Refining a minibinder against a TetR family regulator

The target is a TetR family transcriptional regulator from Aquificota, possibly just one domain of it.

Target sequence: MKYRFTMGRREREFQLRKREILDAALELFAKKGYAGTSMQEIAKEAEFAVGTLYKFFPTKEELYRELVLERARGIHDTLMSAFDEAEVIPLLKKIVQLKWQIMQENRVFLKLYFSELWETRFSLQQTLTGEVKQLYRRYFERLVWVFKRGVEEGVFKRKSPRLYALAFEGMVNNILLEALDEDSIGFLPEDVLDLFLNSILLEG

Starting binder sequence: RRRRMSADTRAVVRLAIALIRLLLDAEDDDDDDAATRRRRRRLALALLVFVFLHTDDDDPLAQEFYRLFRRFRRRNPSADFFR

In silico complex, binder last:
């Protein structure tokens, strides 16, 4: 069944202009910090009159909120695409590949989000924090299910699937984070997975 | 949607919290070079993020996160973990 196109070209143009503003804001927030960036500066960077900017985002807080949620949802959707893989091992390999891609393509956003998480207003972050955690929780529970399936199919040793998922997340994320700095250790993302798999595969 | 943390997750989060404490304690006595100190800081931050993502805000372990996070901030104000 087809969605109704009550969202016509004017709505799509509105969303595209909204995205232009968010991209400019991300650049400035990353350069000057959230507190050091004004709505006037964002309007100038995006080549909008400031009055027009306020039509899209009533406050800097709402603009920041939309930036975070839009990026977090995009990251989530990309990562969730790994679950289209039919087999457990290829699926886990895809997750590592996508995590590396996400970290490389979103370095600026990830730096901003975690810097602001501890730098600024706790009240600004409360609702955002809940929504970001919910996206992560959905991904993580699907990952637990993948390990559960691997144990049931005899691919992995019989241990807690949740413990496997926790160990996978901890090891993969930490090693990929180390690789993002210029002191790269010269490994491929799949090498990270191979180290993990050698410890859990059910084999002779 | 279930809000209660599983026993396995709780155990791993408790481990992560213990490791964060050790890493933060090590910062005070540190004669290590700049690269080692930077690596330790990044590991502490990665573990803090892990605890943050695996706790609900009303879980007592989330209170440990906020306490350790404030302690980390005192030693690393405005510092960029990625640089």
């Amino acid at each position: 069944m087809k969605y109704r196109f009550t969202m016509g070209r004017r709505e799509r143009e509105f969303q595209l202009r909204k995205r232009e503003i968010l991209d400019a804001a991300l650049e400035l927030f990353a350069k000057k910090g959230y507190a050091g960036t004004s709505m006037q500066e964002i309007a100038k960077e995006a080549e909008f009159a400031v009055g027009t900017l306020y039509k899209f985002f009533p406050t800097k807080e709402e603009l920041y909120r939309e930036l975070v949620l839009e990026r977090a949802r995009g990251i989530h959707d990309t990562l969730m695409s790994a679950f289209d893989e039919a087999e457990v091992i290829p699926l886990l390999k895809k997750i590592v590949q996508l995590k590396w891609q996400i970290m490389q393509e979103n370095r600026v956003f990830l730096k901003l989000y975690f810097s602001e998480l501890w730098e600024t207003r706790f009240s600004l972050q409360q609702t955002l924090t809940g929504e970001v955690k919910q996206l992560y929780r959905r991904y993580f529970e699907r990952l637990v299910w993948v390990f559960k399936r691997g144990v049931e199919e005899g691919v992995f040793k019989r241990k807690s699937p949740r413990l496997y998922a926790l160990a996978f997340e901890g090891m993969v994320n930490n090693i990929l984070l180390e690789a993002l700095d210029e002191d790269s250790i010269g490994f491929l993302p799949e090498d990270v997975l191979d180290l993990f798999l050698n410890s859990i595969l059910l084999e002779g | 949607r279930r809000r209660r943390m599983s026993a396995d997750t709780r155990a791993v989060v408790r481990l992560a919290i213990a490791l964060i404490r050790l890493l933060l304690d090590a910062e005070d006595d540190d004669d290590d070079d700049a690269a080692t100190r930077r690596r330790r800081r990044r590991l502490a931050l990665a573990l803090l993020v892990f605890v943050f993502l695996h706790t609900d805000d009303d879980d007592p372990l989330a209170q440990e996160f906020y306490r350790l996070f404030r302690r980390f901030r005192r030693r690393n104000p405005s510092a960029d973990f990625f640089r």

All structures and binding effects described here are computed, not measured.

What does D8T + R83N do to the starting binder? It is predicted to leave the stability of the complex about unchanged. In the binder's first helix, D8 hydrogen-bonds to the target's S160 and rests against R162, whereas the shorter threonine lies against the target's L163. At the binder's tail, N83 only grazes the target's D181. Contacts gained and lost elsewhere may offset each other, and the starting design stays.

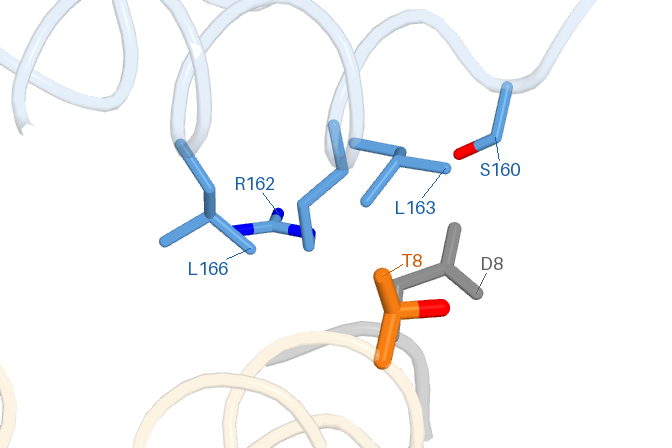
D8T near the target's S160, R162, L163 and L166, with the old side chain gray, the new one orange and target residues blue. Here and below, any dashes link polar atoms that lie close in one sampled model; the text follows the consensus of the predictions, so the two can differ.

How does R73L + F81I fare? The complex is predicted to be about as stable as before. Position 73, in the binder's third helix, brushes the target's W118 as either arginine or leucine. In the tail, I81 settles against the target's S115, where F81 has no lasting contact, but the binder's L45 leaves W118. Neither mutation is kept.

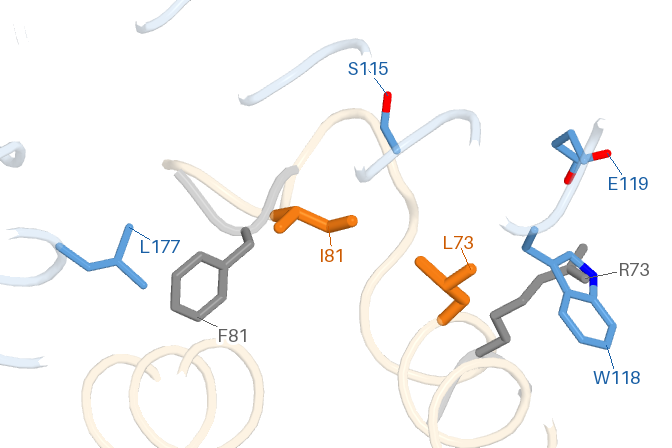
R73L and F81I with the target's S115, W118, E119 and L177.

What about D8E + P77I? This step is predicted to neither stabilize nor destabilize the complex. Glutamate preserves the hydrogen bond to the target's S160 and the contact with R162, and reaches L163 too. The binder's S6 loses its hydrogen bond to R162, and loop position 77 makes no lasting contact either way. The starting design remains.

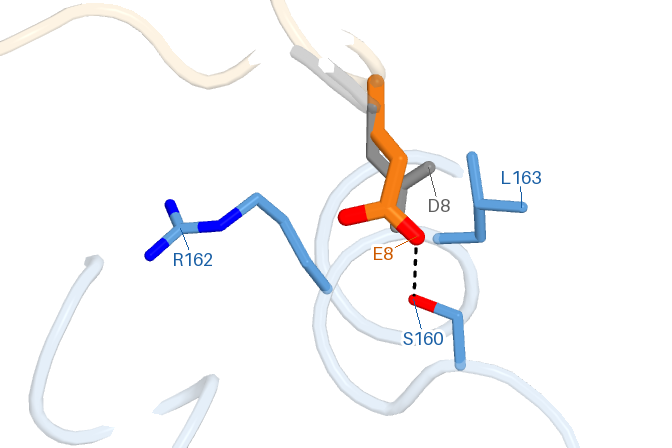
D8E beside the target's S160, R162 and L163.

And D8E + D80R? This pair is predicted to stabilize the complex and becomes the best design so far. E8 again bonds to the target's S160, while the backbones of the binder's L53 and R83 gain hydrogen bonds to the target's R137 and D181. Since D8E brings no gain alongside P77I, the charge reversal at 80 may matter. However, neither D80 nor R80 holds a contact with the target, so any effect is probably indirect.

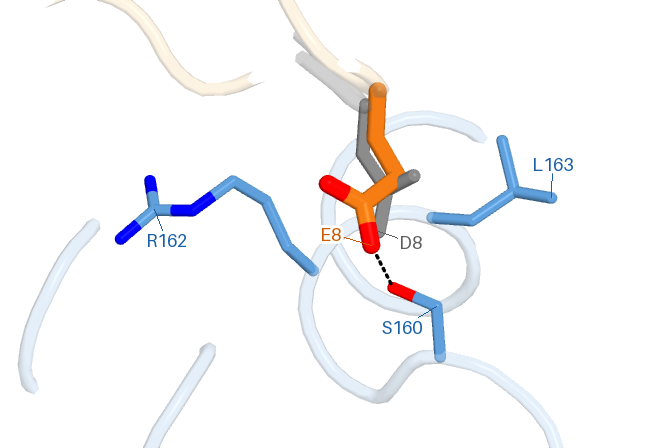
D8E and the target's S160, R162 and L163.

What happens with R39K + R73W + F81I? The mutations are predicted to destabilize the complex and are dropped. In the binder's second helix, R39 forms a salt bridge with the target's E182 that lysine does not sustain, despite having the same charge. W73 lies against the target's S115 and W118, but I81 gives up the contact F81 now has with W118. The binder shifts and loses both newly gained backbone hydrogen bonds, which may explain the setback.

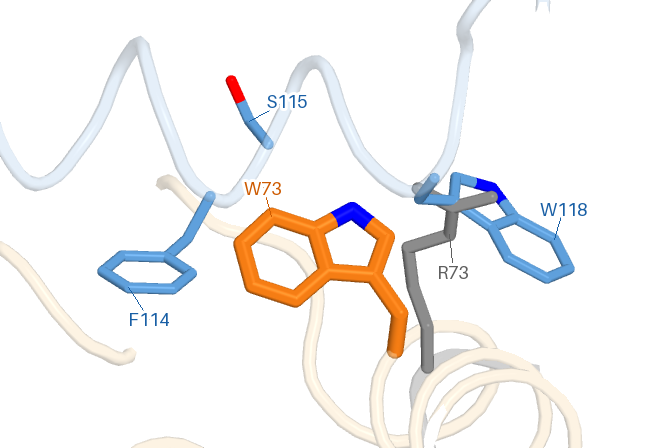
R73W near the target's F114, S115 and W118, with the old binder laid onto the new pose.

How does the complex respond to E8Q + R74E + S78M? It is predicted to be strongly destabilized, with no reliable placement of the binder. Glutamine removes the negative charge from a residue that bonds to the target's S160 near the positive R162. The binder's R74 and S78 have no lasting contacts to lose, so the contacts explain little of such a large drop. The step is discarded.

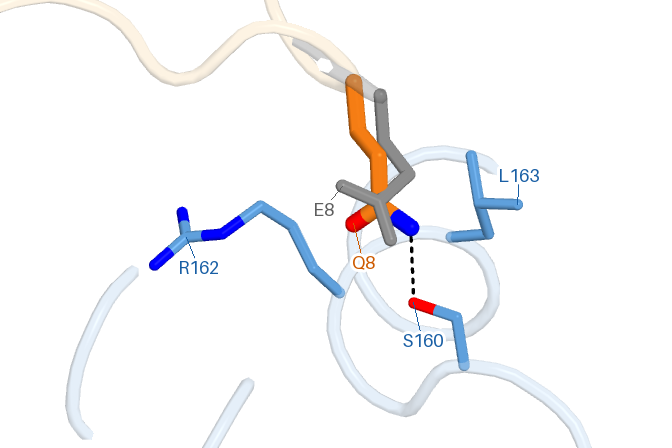
E8Q with the target's S160, R162 and L163.

What comes of E8H + F81V? Destabilization is predicted, and the binder's position is uncertain, so the pair is set aside. Histidine replaces the carboxylate bonded to the target's S160 with a ring, and valine shrinks the side chain resting on the target's W118. Either could contribute.

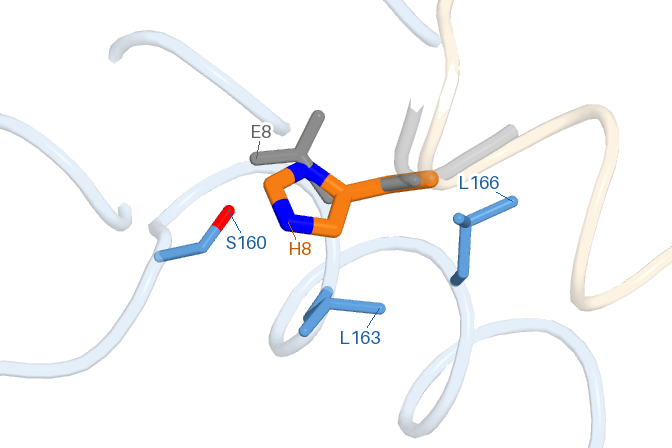
E8H beside the target's S160, L163 and L166.

What is the effect of R42F + Y66L? Predicted stability hardly moves. R42, in the binder's second helix, has salt bridges to the target's E178 and D181, whereas phenylalanine lies against L177 and D181. L66 loses the tyrosine's contact with the target's F122, while the binder's L45 gains contact with W118 and L177. Nonpolar packing may make up for the lost charge pairing. Neither mutation is carried forward.

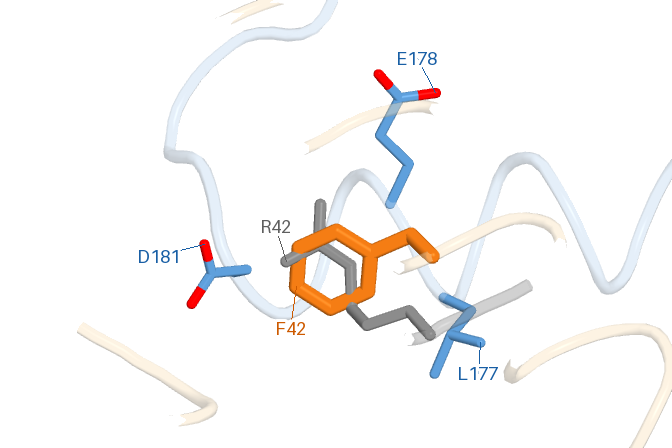
R42F with the target's L177, E178 and D181.

Where does L53K + F82M lead? It is predicted to destabilize the complex severely, leaving no trustworthy model of the interface. The binder's L53 rests on the target's Y136, and lysine would put a positive charge near the target's K133 and R137. The binder's F82 nestles among the target's K111, F114, L177, L180 and D181, a site that flexible methionine may fill less well. Both mutations are dropped.

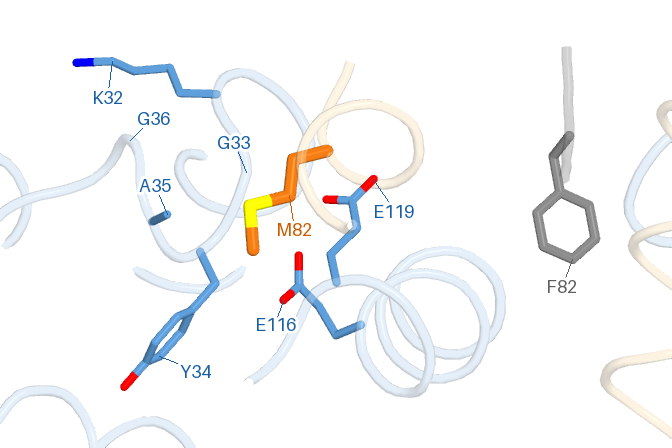
F82M with the target's K32 to G36, E116 and E119, the variant laid onto the earlier design's pose.

How about E8R + H54F + D57S? A large destabilization is predicted, with the binding geometry unresolved. R8 could repel the target's R162. Phenylalanine lacks the polar ring atoms of H54, which sits against the target's Y136 and F140, and serine cannot form D57's salt bridge to the target's K133. The blame cannot be apportioned, and the best design so far stands.

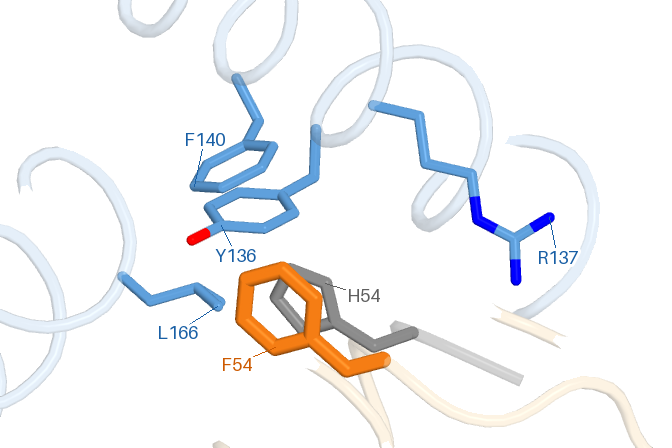
H54F among the target's Y136, R137, F140 and L166.

What does N76V + F82Y do? This step is predicted to destabilize the complex and is not kept. The binder moves, V76 loses the backbone hydrogen bond that N76 makes to the target's W118, and Y82 retains none of F82's packing. The backbone bonds to the target's R137 and D181 also disappear. Tyrosine's added hydroxyl may fit poorly in the phenylalanine's site, though the two mutations are not tested apart.

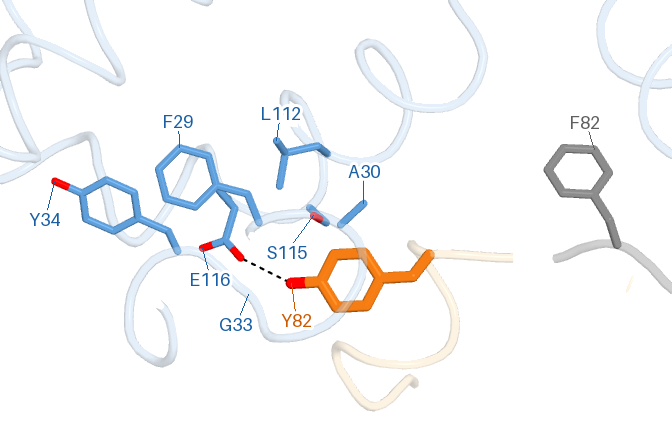
F82Y with the target's F29, A30, G33, Y34, L112, S115 and E116, the old binder laid onto the new pose.

What follows from F52K + R70E? The pair is predicted to stabilize the complex greatly, making a new best design so far. Near the end of the binder's second helix, F52 rests on the target's T129 and K133. Lysine lies against L128 instead, probably using its long hydrocarbon stem, and keeps the backbone bond to K133. E70 merely grazes the target's T120. The binder's R41 and L45 gain packing on the target's W118 and L117, although D57 loses its salt bridge. A better seating of this helix may explain the gain, but neither mutation can be credited alone.

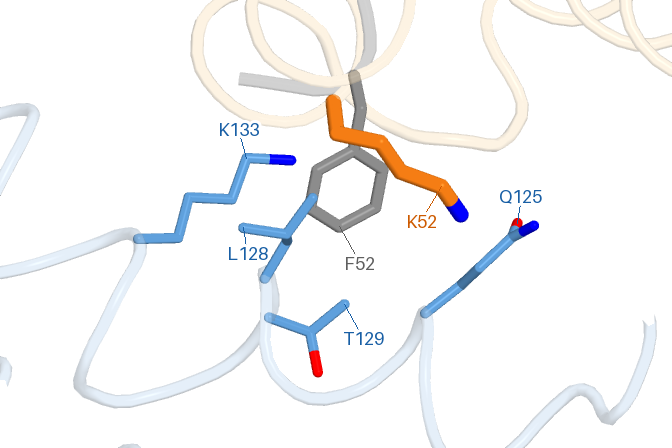
F52K with the target's Q125, L128, T129 and K133.

How does R39D + F50W + L53E turn out? The complex is predicted to be sharply destabilized, and the binder cannot be placed with confidence. D39 brings a negative charge toward the target's acidic E178, and tryptophan may crowd the spot where F50 meets the target's L166. E53 puts a charge where leucine packs against the target's K133 and Y136. None is retained.

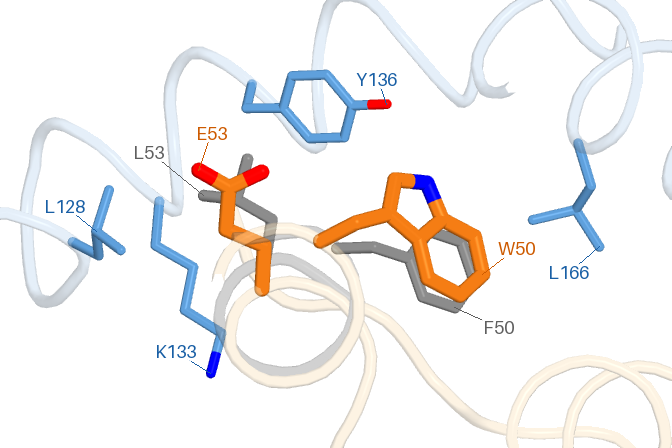
F50W and L53E with the target's L128, K133, Y136 and L166, the variant laid onto the earlier design's pose.

What about A46G + L48F + F81V? These mutations are predicted to stabilize the complex, and all are carried forward. F48 reaches the target's L124, with which the smaller leucine has no lasting contact. G46, like alanine, only skims the target's L177, and V81 keeps contact with W118 but not S115. The binder's V49 now packs against the target's F114 and L128, and K52 bonds to the backbone of L124. Fuller packing along the second helix plausibly helps. F81V also appears in an earlier unfavorable pair, so its own effect is unclear.

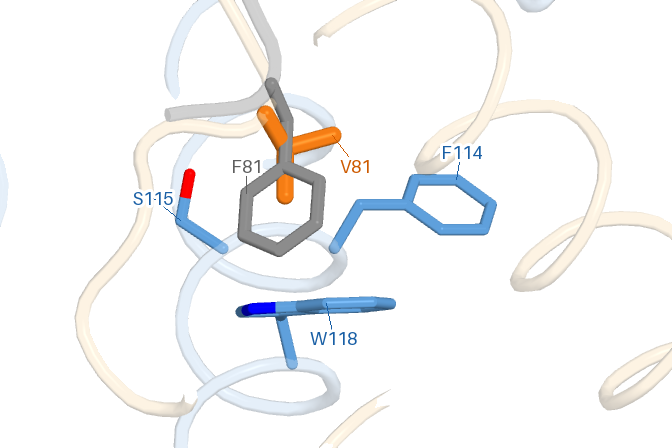
F81V beside the target's F114, S115 and W118.

And R4E + L22A? No appreciable change in stability is predicted. Neither position, in the binder's opening loop and first helix, holds a contact with the target before or after. The best design so far is unchanged.

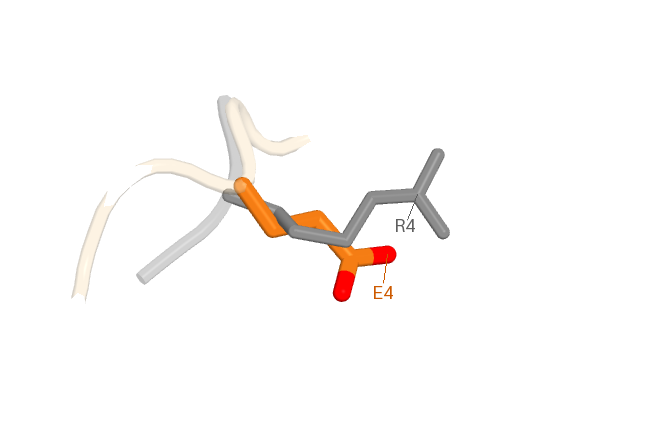
R4E, with no target residue close enough to be drawn.

Which design is best overall? It carries D8E + A46G + L48F + F52K + R70E + D80R + F81V. Its complex is predicted to be far more stable than the starting one, with a confidently modelled interface.

Final binder sequence: RRRRMSAETRAVVRLAIALIRLLLDAEDDDDDDAATRRRRRRLALGLFVFVKLHTDDDDPLAQEFYRLFERFRRRNPSARVFR

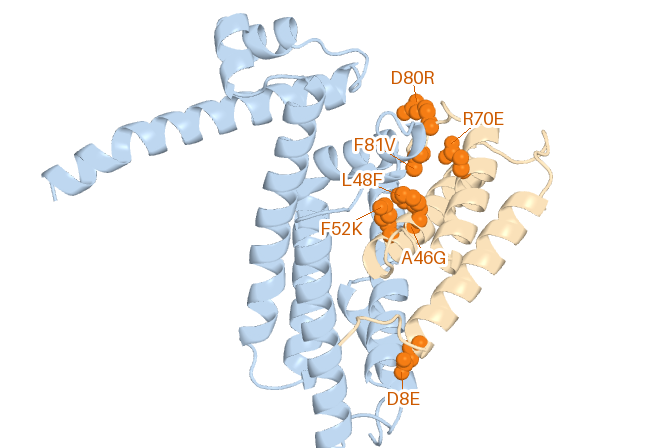
The final complex, with the target pale blue, the binder pale orange and side chains that differ from the start as orange spheres.

What does this target want from a binder? The predictions favor a second helix with nonpolar side chains at 45, 48, 49, 50 and 53, covering the target's F114, L117, W118, L124, L128, Y136 and L166. Lysine at 52 can both pack and bond to the target's backbone, and histidine at 54 both packs and hydrogen-bonds with the target's Y136. The binder's F69, F72, R73 and V81 gather around the target's W118, while phenylalanine at 82 fills the site by F114 and L177.

Around this core, the predictions favor complementary charges. Acidic binder residues at 8, 56 and 57 sit by the target's R162, R137 and K133. Arginines at 38, 39 and 42 face the target's acidic E178, D181 and E182, though 42 appears to tolerate phenylalanine.

The predictions argue against a charge at 53, replacing F82 or H54, enlarging F50, and glutamine, histidine or arginine at 8. Each of these is tried only alongside other mutations, so they are cautions rather than isolated effects.